# Fitting a nanobody to a phosphoserine phosphatase

A surface that mixes acidic side chains with prolines and aromatic rings poses a chemical problem: a binder has to cover the greasy parts without stranding the charges away from water or a partner. This nanobody faces such a site on a phosphoserine phosphatase from Bacillales.

Target sequence: MDKKQGQLVVVTDFDGTLMHEDVGAMLMQELGVEEKPETKEMLAKFLNKEIGSREWIHESYGQLGGRQEEVNAIADRVSLREGAEKFLDFCKSGGIPVTILSDGMEYYIHRILKRFGVEVDRIIANPIQYDKQGNYMLQVQNKNGACSWCGCCKAGVVRSLKAQGYRVIYIGDGSSDIYGSGFADWVFARSSLARYLEQEQIPFYPFATFHDVMDVLEPQLEQFHNGQAGRRSEIPHAFCKFAAE

Starting nanobody: QVQLVETGGGLVQPGGSLRLSCTASGFSISDFSLRWVRQAPGKGLEWLSGIYAGGSYITYADSVKGRFTISRDNAKNTLYLQMNSLQPDDTAVYFCAALKPPTQPVVSINAFLVYWGQGTQVTVSS

Backbone model:
């Protein structure tokens, strides 16, 4: 029986969060994936919340078969967000496990982390694969038997960590982070996630770099460990079955 | 009371150098990310350089990269900007700023604590 009661865990998005760049968006734009009329229609449905990221991943990443060298070239140009490596060292020194939780491809996440020589305790992302002919072999991360909306069920992962007794610090930037962050104890947010939380008047910690994250956590680390840090966030999710009812 | 004061401005010939200082009182700069910003006549604010609280990360705008060097001395509570190879286009009022993220949860994206200096004039002219 794991004894995780009261232990902190960091859950961080990858694209546009741990990375300065949104790698998924770079792939879709620079490789011309979004130029097809059918793909534009699916993107519009995804942005309008008519479909989830699972269907969008099939439509978008499904077009990248046979293009691995182009994917590599884009992945090799991206940078860690300022302070990210120092933050990972901070977590390691403090005994705080870090999970990357991403709707992106496992392939480019592992390639990028290897290039920077950085490690995290766990990576949960989509193991999207292609055969030698370039045919798409779908293996999305979502193992939630009750919901097939997302490629990676971020809400399910965070709820599982909470059920194990963790206190969850969630760090994110994008629309998919709305789902996972709603079950976290504390949320660090930038970009569209921060705009959503501001619009909904839900408390969060704004950040631009991981130095900002450390500036909040380091002086208050005991309060985070004992659960007495600032107000926790719980966010209703209209499109997530875990938030229904 | 909290204050940032810039010094070291003045008149310099093209190709010359100046070193700006920004000294804080009423708070310790060690907990803050620090910035240099300038405002040329009739123009808006231009971000130039930043140095973070941990001291491990330094950034520069392309317009000053290679010519300007930011540094901090926490013991003297002072931020510096070494400016080399100055040109007439560098003529501006130079401001320092100190930034700290909120330590409690907020409901606003723009909740960083920001202290500004009053600025120091730099004029590059023959």
């Amino acid at each position: 029986m794991d004894k995780k009661q009261g232990q902190l865990v960091v859950v961080t998005d990858f694209d546009g969060t741990l990375m300065h760049e949104d790698v998924g968006a770079m792939l879709m734009q620079e490789l011309g994936v979004e130029e097809k009329p059918e793909t534009k229609e699916m993107l519009a449905k995804f942005l309008n919340k008519e479909i989830g990221s699972r269907e969008w991943i099939h439509e978008s990443y499904g077009q990248l078969g046979g293009r691995q060298e182009e994917v590599n070239a884009i992945a090799d140009r991206v940078s860690l967000r300022e302070g990210a490596e120092k933050f990972l060292d901070f977590c390691k020194s403090g005994g705080i496990p870090v999970t990357i939780l991403s709707d992106g491809m496992e392939y480019y996440i592992h390639r990028i982390l290897k290039r920077f020589g950085v490690e995290v305790d766990r990576i949960i992302a989509n193991p999207i694969q292609y055969d030698k002919q370039g045919n798409y072999m779908l293996q999305v991360q979502n193992k939630n038997g009750a919901c097939s909306w997302c490629g990676c069920c971020k809400a399910g992962v965070v709820r599982s960590l909470k059920a194990q007794g963790y206190r969850v610090i969630y760090i994110g930037d994008g629309s998919s982070d709305i789902y996972g962050s709603g079950f976290a104890d504390w949320v660090f947010a930038r970009s569209s996630l921060a705009r959503y939380l501001e619009q909904e008047q839900i408390p969060f910690y704004p950040f631009a770099t991981f130095h900002d994250v450390m500036d909040v956590l380091e002086p208050q680390l005991e309060q985070f460990h004992n659960g007495q840090a600032g107000r926790r966030s719980e966010i209703p999710h209209a499109f997530c079955k875990f938030a229904a009812e | 009371q909290v204050q940032l004061v810039e010094t070291g401005g003045g008149l310099v010939q093209p190709g010359g150098s100046l070193r700006l200082s920004c000294t804080a009182s009423g708070f310790s700069i060690s907990d803050f990310s620090l910035r240099w910003v300038r405002q040329a006549p009739g123009k808006g604010l231009e971000w130039l350089s930043g140095i973070y609280a941990g001291g491990s990360y330094i950034t520069y705008a392309d317009s000053v990269k290679g010519r300007f060097t930011i540094s901090r001395d926490n013991a003297k509570n002072t931020l510096y900007l070494q400016m080399n190879s100055l040109q007439p286009d560098d003529t501006a009022v130079y401001f320092c700023a100190a930034l700290k993220p909120p330590t409690q949860p907020v409901v606003s994206i723009n909740a960083f604590l920001v202290y500004w200096g009053q600025g120091t004039q730099v004029t590059v002219s023959s």

All structures and binding effects here are computed, with no experimental measurements behind them. Residues are numbered sequentially along each chain, rather than by an antibody scheme. Each variant is built on and compared with the template, the best design so far.

## CDR3 prolines and CDR2 tyrosines

The first edit is P to L at position 105 in CDR3, where the proline rests against target P203, F204, Y205, G230 and R231. It is predicted to impair binding, and proline stays. No reliable pose emerges, but the rigid ring may help shape the loop along this stretch.

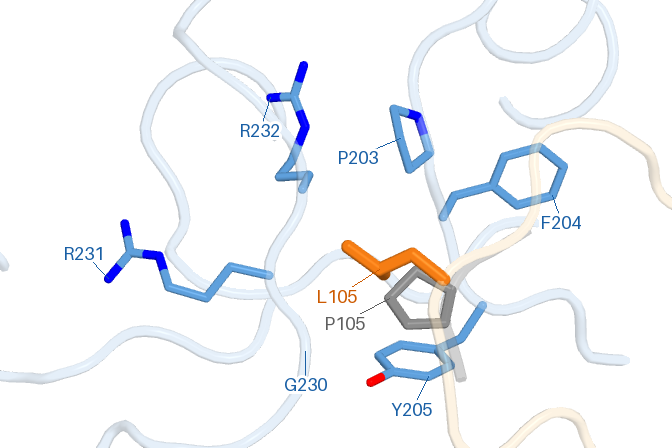
P to L at position 105 near target P203, F204, Y205 and R231, with the old side chain gray, the new one orange and target residues blue. The close-ups each come from a single predicted structure, whose polar contacts are dashed; only those that persist from model to model count as bonds in the text.

The next variant pairs Y to F at position 52 in CDR2 with P to D at position 102 in CDR3. The tyrosine touches target H211, and the proline target P206. Predicted binding is greatly impaired, and the complex cannot be placed with confidence. Either the lost hydroxyl or the new acid near an acidic surface could be responsible.

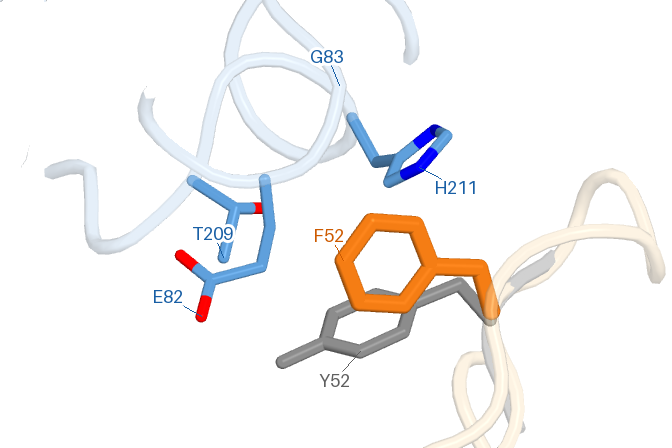
Y to F at position 52, overlaid on the template's pose near target E82, T209 and H211.

Y to L at position 57 replaces a CDR2 ring lying against target E82 and H211. This is predicted to improve binding, and the variant becomes the template. The leucine meets different neighbors, target F90 and E218, while binder S56 gains backbone and side-chain hydrogen bonds to E218. The smaller hydrophobic group seems to let CDR2 settle into a new position.

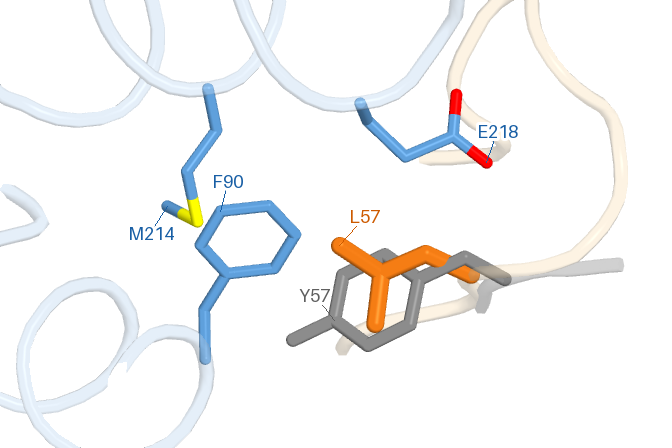
Y to L at position 57, with the old binder overlaid on the new pose near target F90, M214 and E218.

L to N at position 57 comes together with S to G at position 108. The leucine sits against target F90 and E218, while the CDR3 serine only grazes target E198, F204 and P206. The pair is predicted to impair binding severely and yields no dependable pose. Lost hydrophobic contact and a looser CDR3 are both plausible causes, which this variant cannot separate.

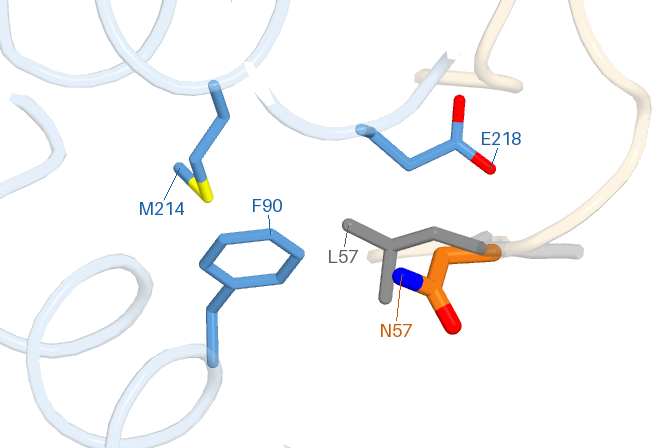
L to N at position 57, overlaid on the template's pose near target F90, M214 and E218.

## Along the acidic helix

G to V at position 54 adds a branched side chain where the CDR2 backbone hydrogen-bonds to target E218. The prediction is impaired binding, so glycine remains. Valine touches target M214, D215 and E218, and its backbone bonds to D215 instead. Some contacts appear elsewhere, but binder R35 loses its salt bridge to target D215, and binder W47 and Y52 part from target H211 and M214, respectively. The rearrangement apparently costs more than it returns.

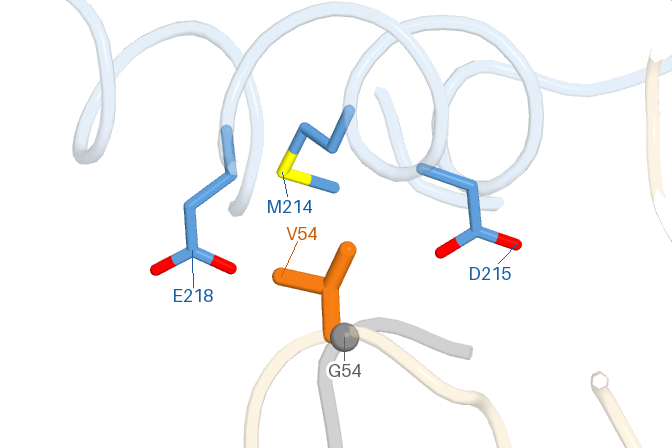
G to V at position 54, with the old binder overlaid on the new pose near target M214, D215 and E218.

In CDR3, F to R at position 112 replaces a ring that contacts target P206, D212 and V216. Binding is predicted to improve, and arginine joins the template. It forms a salt bridge with D212; binder S108 also gains a hydrogen bond to target E198, while binder L99 loses its packing against target D215. A positive charge probably suits the aspartate better than a nonpolar ring does.

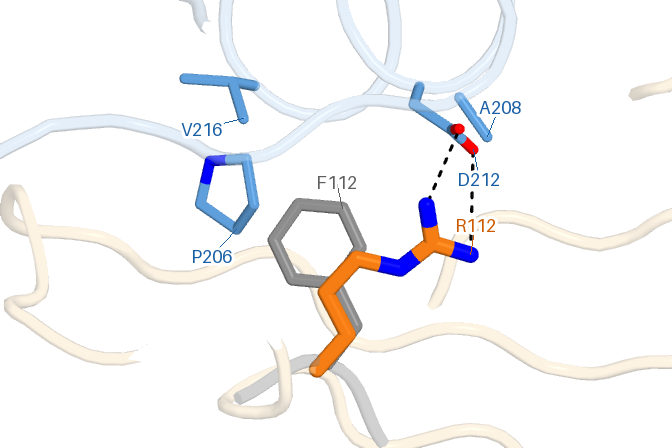
F to R at position 112, beside target P206, A208, D212 and V216.

P to G at position 101 removes a CDR3 ring that leans on target D215. The edit is predicted to impair binding heavily, leaving no trustworthy pose. Glycine offers no side chain for packing and frees a backbone that proline restrains, and either effect could matter.

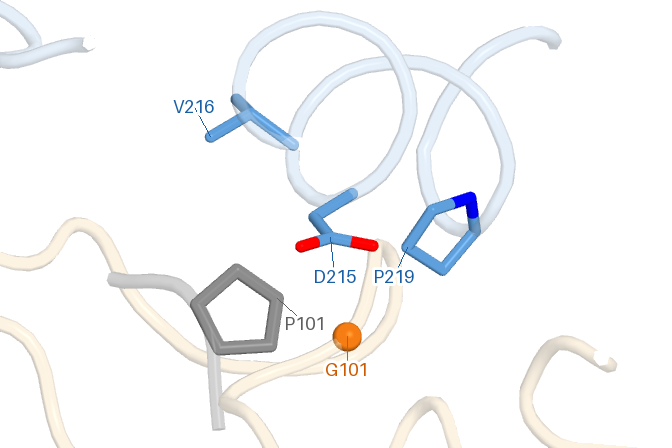
P to G at position 101, overlaid on the template's pose near target D215, V216 and P219.

Y to R at position 52 changes a residue that now hydrogen-bonds to target H211 and lies across H211, M214, D215 and E218. Modelled binding is sharply impaired, and the pose is uncertain. Despite the nearby acids, a flexible cation seems a poor substitute for a broad ring against this helix.

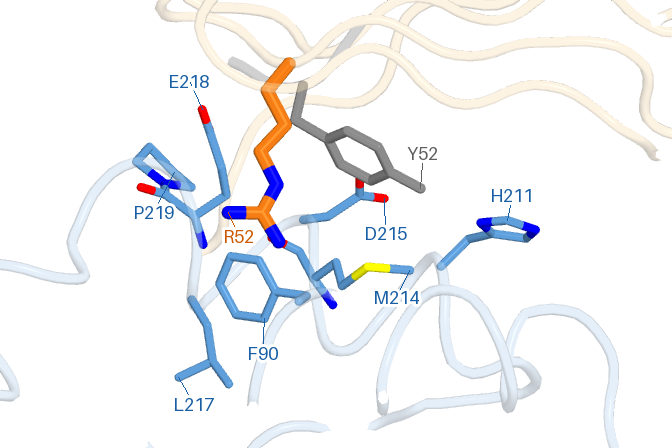
Y to R at position 52, overlaid on the template's pose near target H211, M214, D215 and E218.

Q to K at position 104 alters a CDR3 residue that only brushes target Y205. Predicted binding is essentially unchanged, and the template keeps glutamine. Lysine makes the same glancing contact, suggesting that neither side chain contributes much.

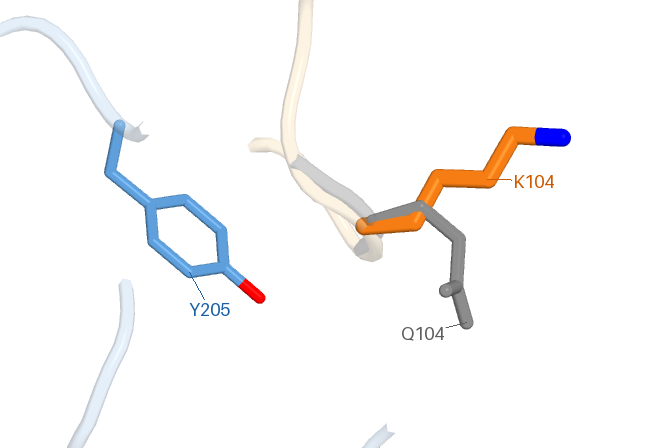
Q to K at position 104, beside target Y205.

## Where CDR2 and CDR3 share the helix

G to I at position 54 is combined with P to I at position 101. The glycine's backbone bonds to target E218, and the proline touches target D215. Together they are predicted to leave binding about the same, and neither is kept. Binder I54 reaches target P219, and binder I101 meets target D212 and D215. Gains elsewhere, including backbone hydrogen bonds to target K86 and Q220, may balance the contacts that CDR2 loses at target E218 and P219. One edit could also be masking the other.

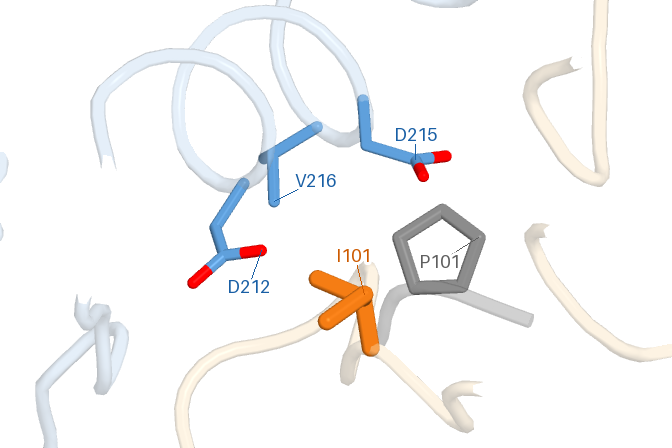
P to I at position 101, beside target D212, D215 and V216.

On its own, L to N at position 57 replaces the leucine that contacts target F90 and E218 and bonds to E218 through its backbone. It is predicted to impair binding greatly, with no reliable pose, so asparagine is costly even without the edit at 108. Because the two side chains are similar in size, the likely problem is a polar amide where F90 favors hydrocarbon.

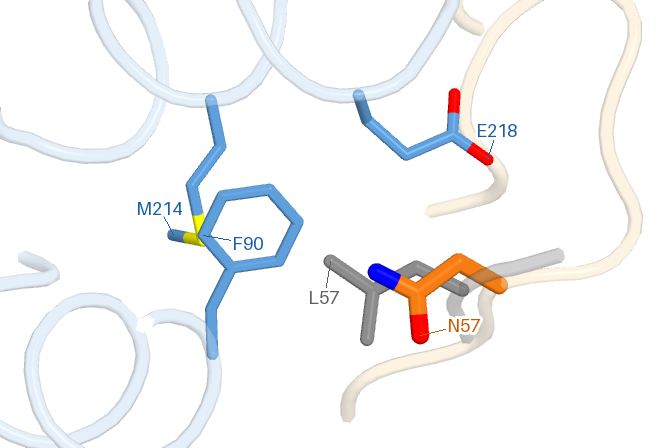
L to N at position 57, laid onto the template's pose beside target F90, M214 and E218.

P to Y at position 101 puts an aromatic ring in place of the proline next to target D215. A large impairment of binding is predicted, and no convincing pose is found. With glycine also disfavored and isoleucine tolerated in a paired edit, this position appears to need a nonpolar side chain of moderate size.

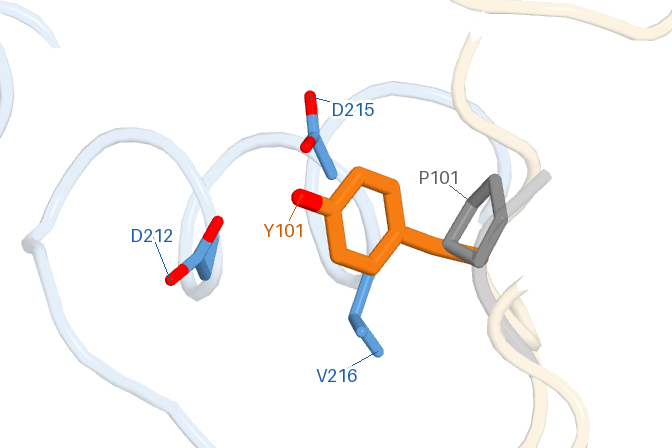
P to Y at position 101, overlaid on the template's pose near target D212, D215 and V216.

S to H at position 56 changes a CDR2 serine that bonds to target E218 through both backbone and side chain. Binding is predicted to hold steady, and serine stays. Histidine retains only the backbone bond, which suggests that the hydroxyl is dispensable.

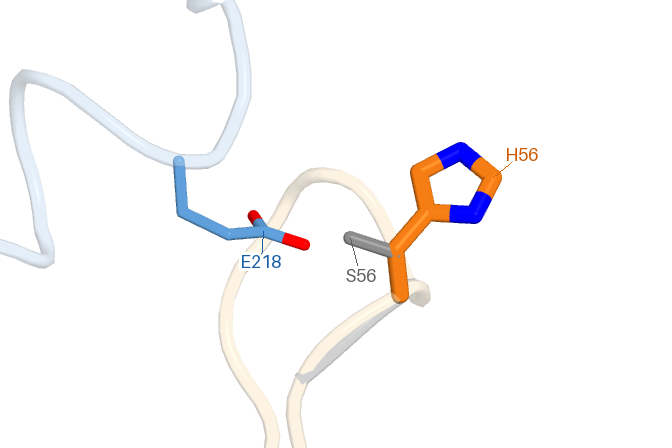
S to H at position 56, beside target E218.

## The target's proline and aromatic loop, and its neighbors

Two CDR3 edits come together: L to I at position 99 and P to L at position 102. The old leucine skims target D215, and the proline now rests on target Y205 and V216. The pair is predicted to improve binding, and both enter the template. Binder I99 still hardly reaches D215, whereas binder L102 lies against target Y205 and P206 and makes a backbone hydrogen bond to target Q220. Binder S108 loses its bond to target E198. The contacts change more at 102, but neither edit is tested alone, so the credit belongs to the pair.

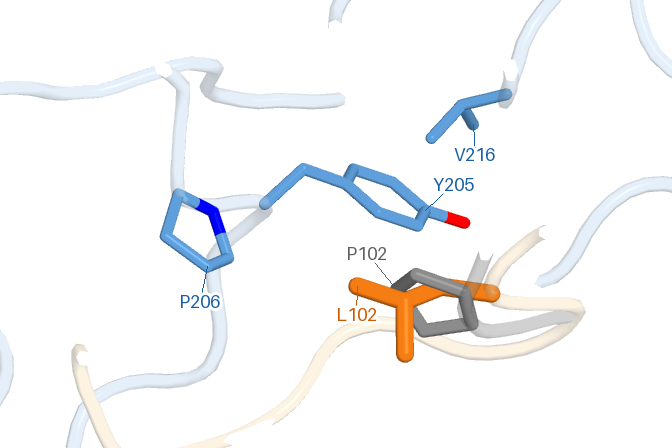
P to L at position 102, beside target Y205, P206 and V216.

V to Y at position 107 enlarges a CDR3 side chain that touches target Q201 and P203. Little change in binding is predicted, so valine is retained. Tyrosine adds contacts with target I202 and R231, binder P105 also engages R231, and binder S108 regains its bond to target E198. The contacts do not explain why these additions bring no benefit.

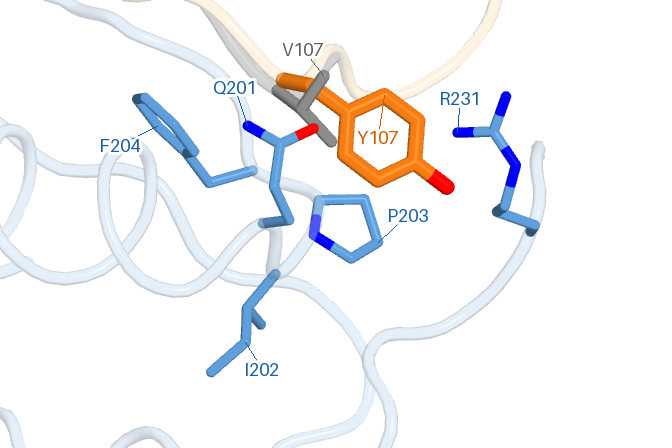
V to Y at position 107, beside target Q201, I202, P203 and R231.

G to R at position 55 in CDR2 accompanies R to F at position 112. The glycine's backbone bonds to target E218, while the old arginine lies on target P206 and forms a salt bridge with target D212. This variant is predicted to impair binding severely and is set aside. Binder R55 gains a salt bridge to E218 and a hydrogen bond to its backbone, but binder Y52, A53 and G54 lose contacts with target E218 or P219. Binder F112 keeps the packing without the charge pairing. The earlier single edit at 112 suggests that losing this arginine explains part of the cost, and disturbing CDR2 may add to it.

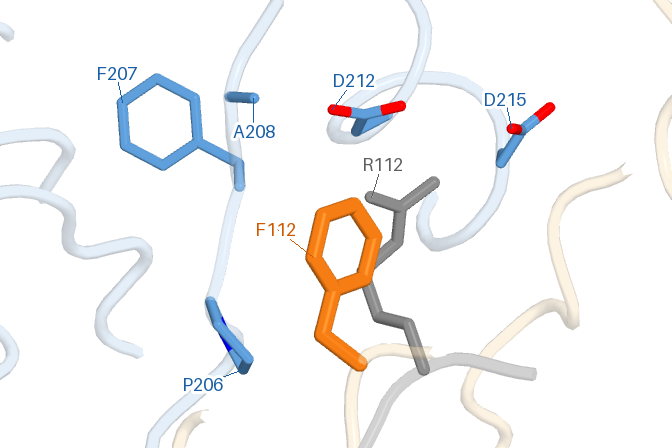
R to F at position 112, beside target P206, D212 and D215.

## The whole interface

The best design carries four edits: Y to L at position 57, L to I at position 99, P to L at position 102 and F to R at position 112. Together they are predicted to improve binding greatly over the start, and the interface is modelled with confidence.

Final nanobody: QVQLVETGGGLVQPGGSLRLSCTASGFSISDFSLRWVRQAPGKGLEWLSGIYAGGSLITYADSVKGRFTISRDNAKNTLYLQMNSLQPDDTAVYFCAAIKPLTQPVVSINARLVYWGQGTQVTVSS

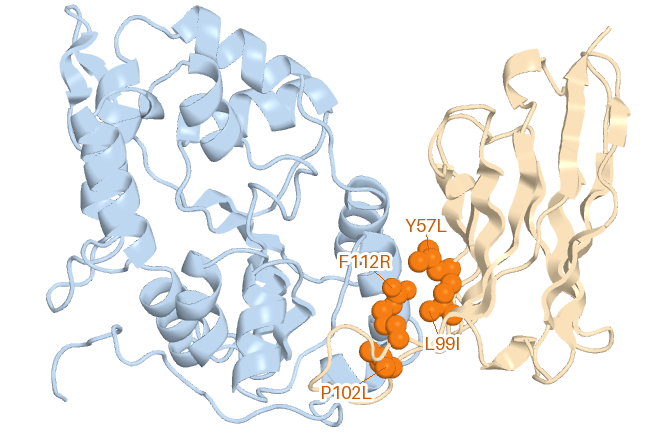
The final complex, with the target pale blue, the binder pale orange and side chains that differ from the start as orange spheres.

Along the target's acidic helix, the predictions favor precisely placed partners. Binder R112 pairs with target D212, binder R35 with D212 and D215, and the backbone of binder residues 54 to 57 hydrogen-bonds to target E218. Around these, they favor tyrosine at 52, glycines at 54 and 55, and leucine at 57 against target F90.

In CDR3, the predictions favor moderately sized nonpolar residues: prolines at 101 and 105, and leucine at 102 together with isoleucine at 99. Binder V106 pairs backbones with target F204, and binder I109 nestles among target A194, R195, E198 and F204, although neither position is varied here.

The changes to avoid, by these predictions, are asparagine at 57, glycine or tyrosine at 101, leucine at 105, valine at 54 and arginine at 52. The edits tried at 56, 104 and 107 make little difference. Positive charge is expected to help where it reaches an acid without displacing a residue that already fits the surface.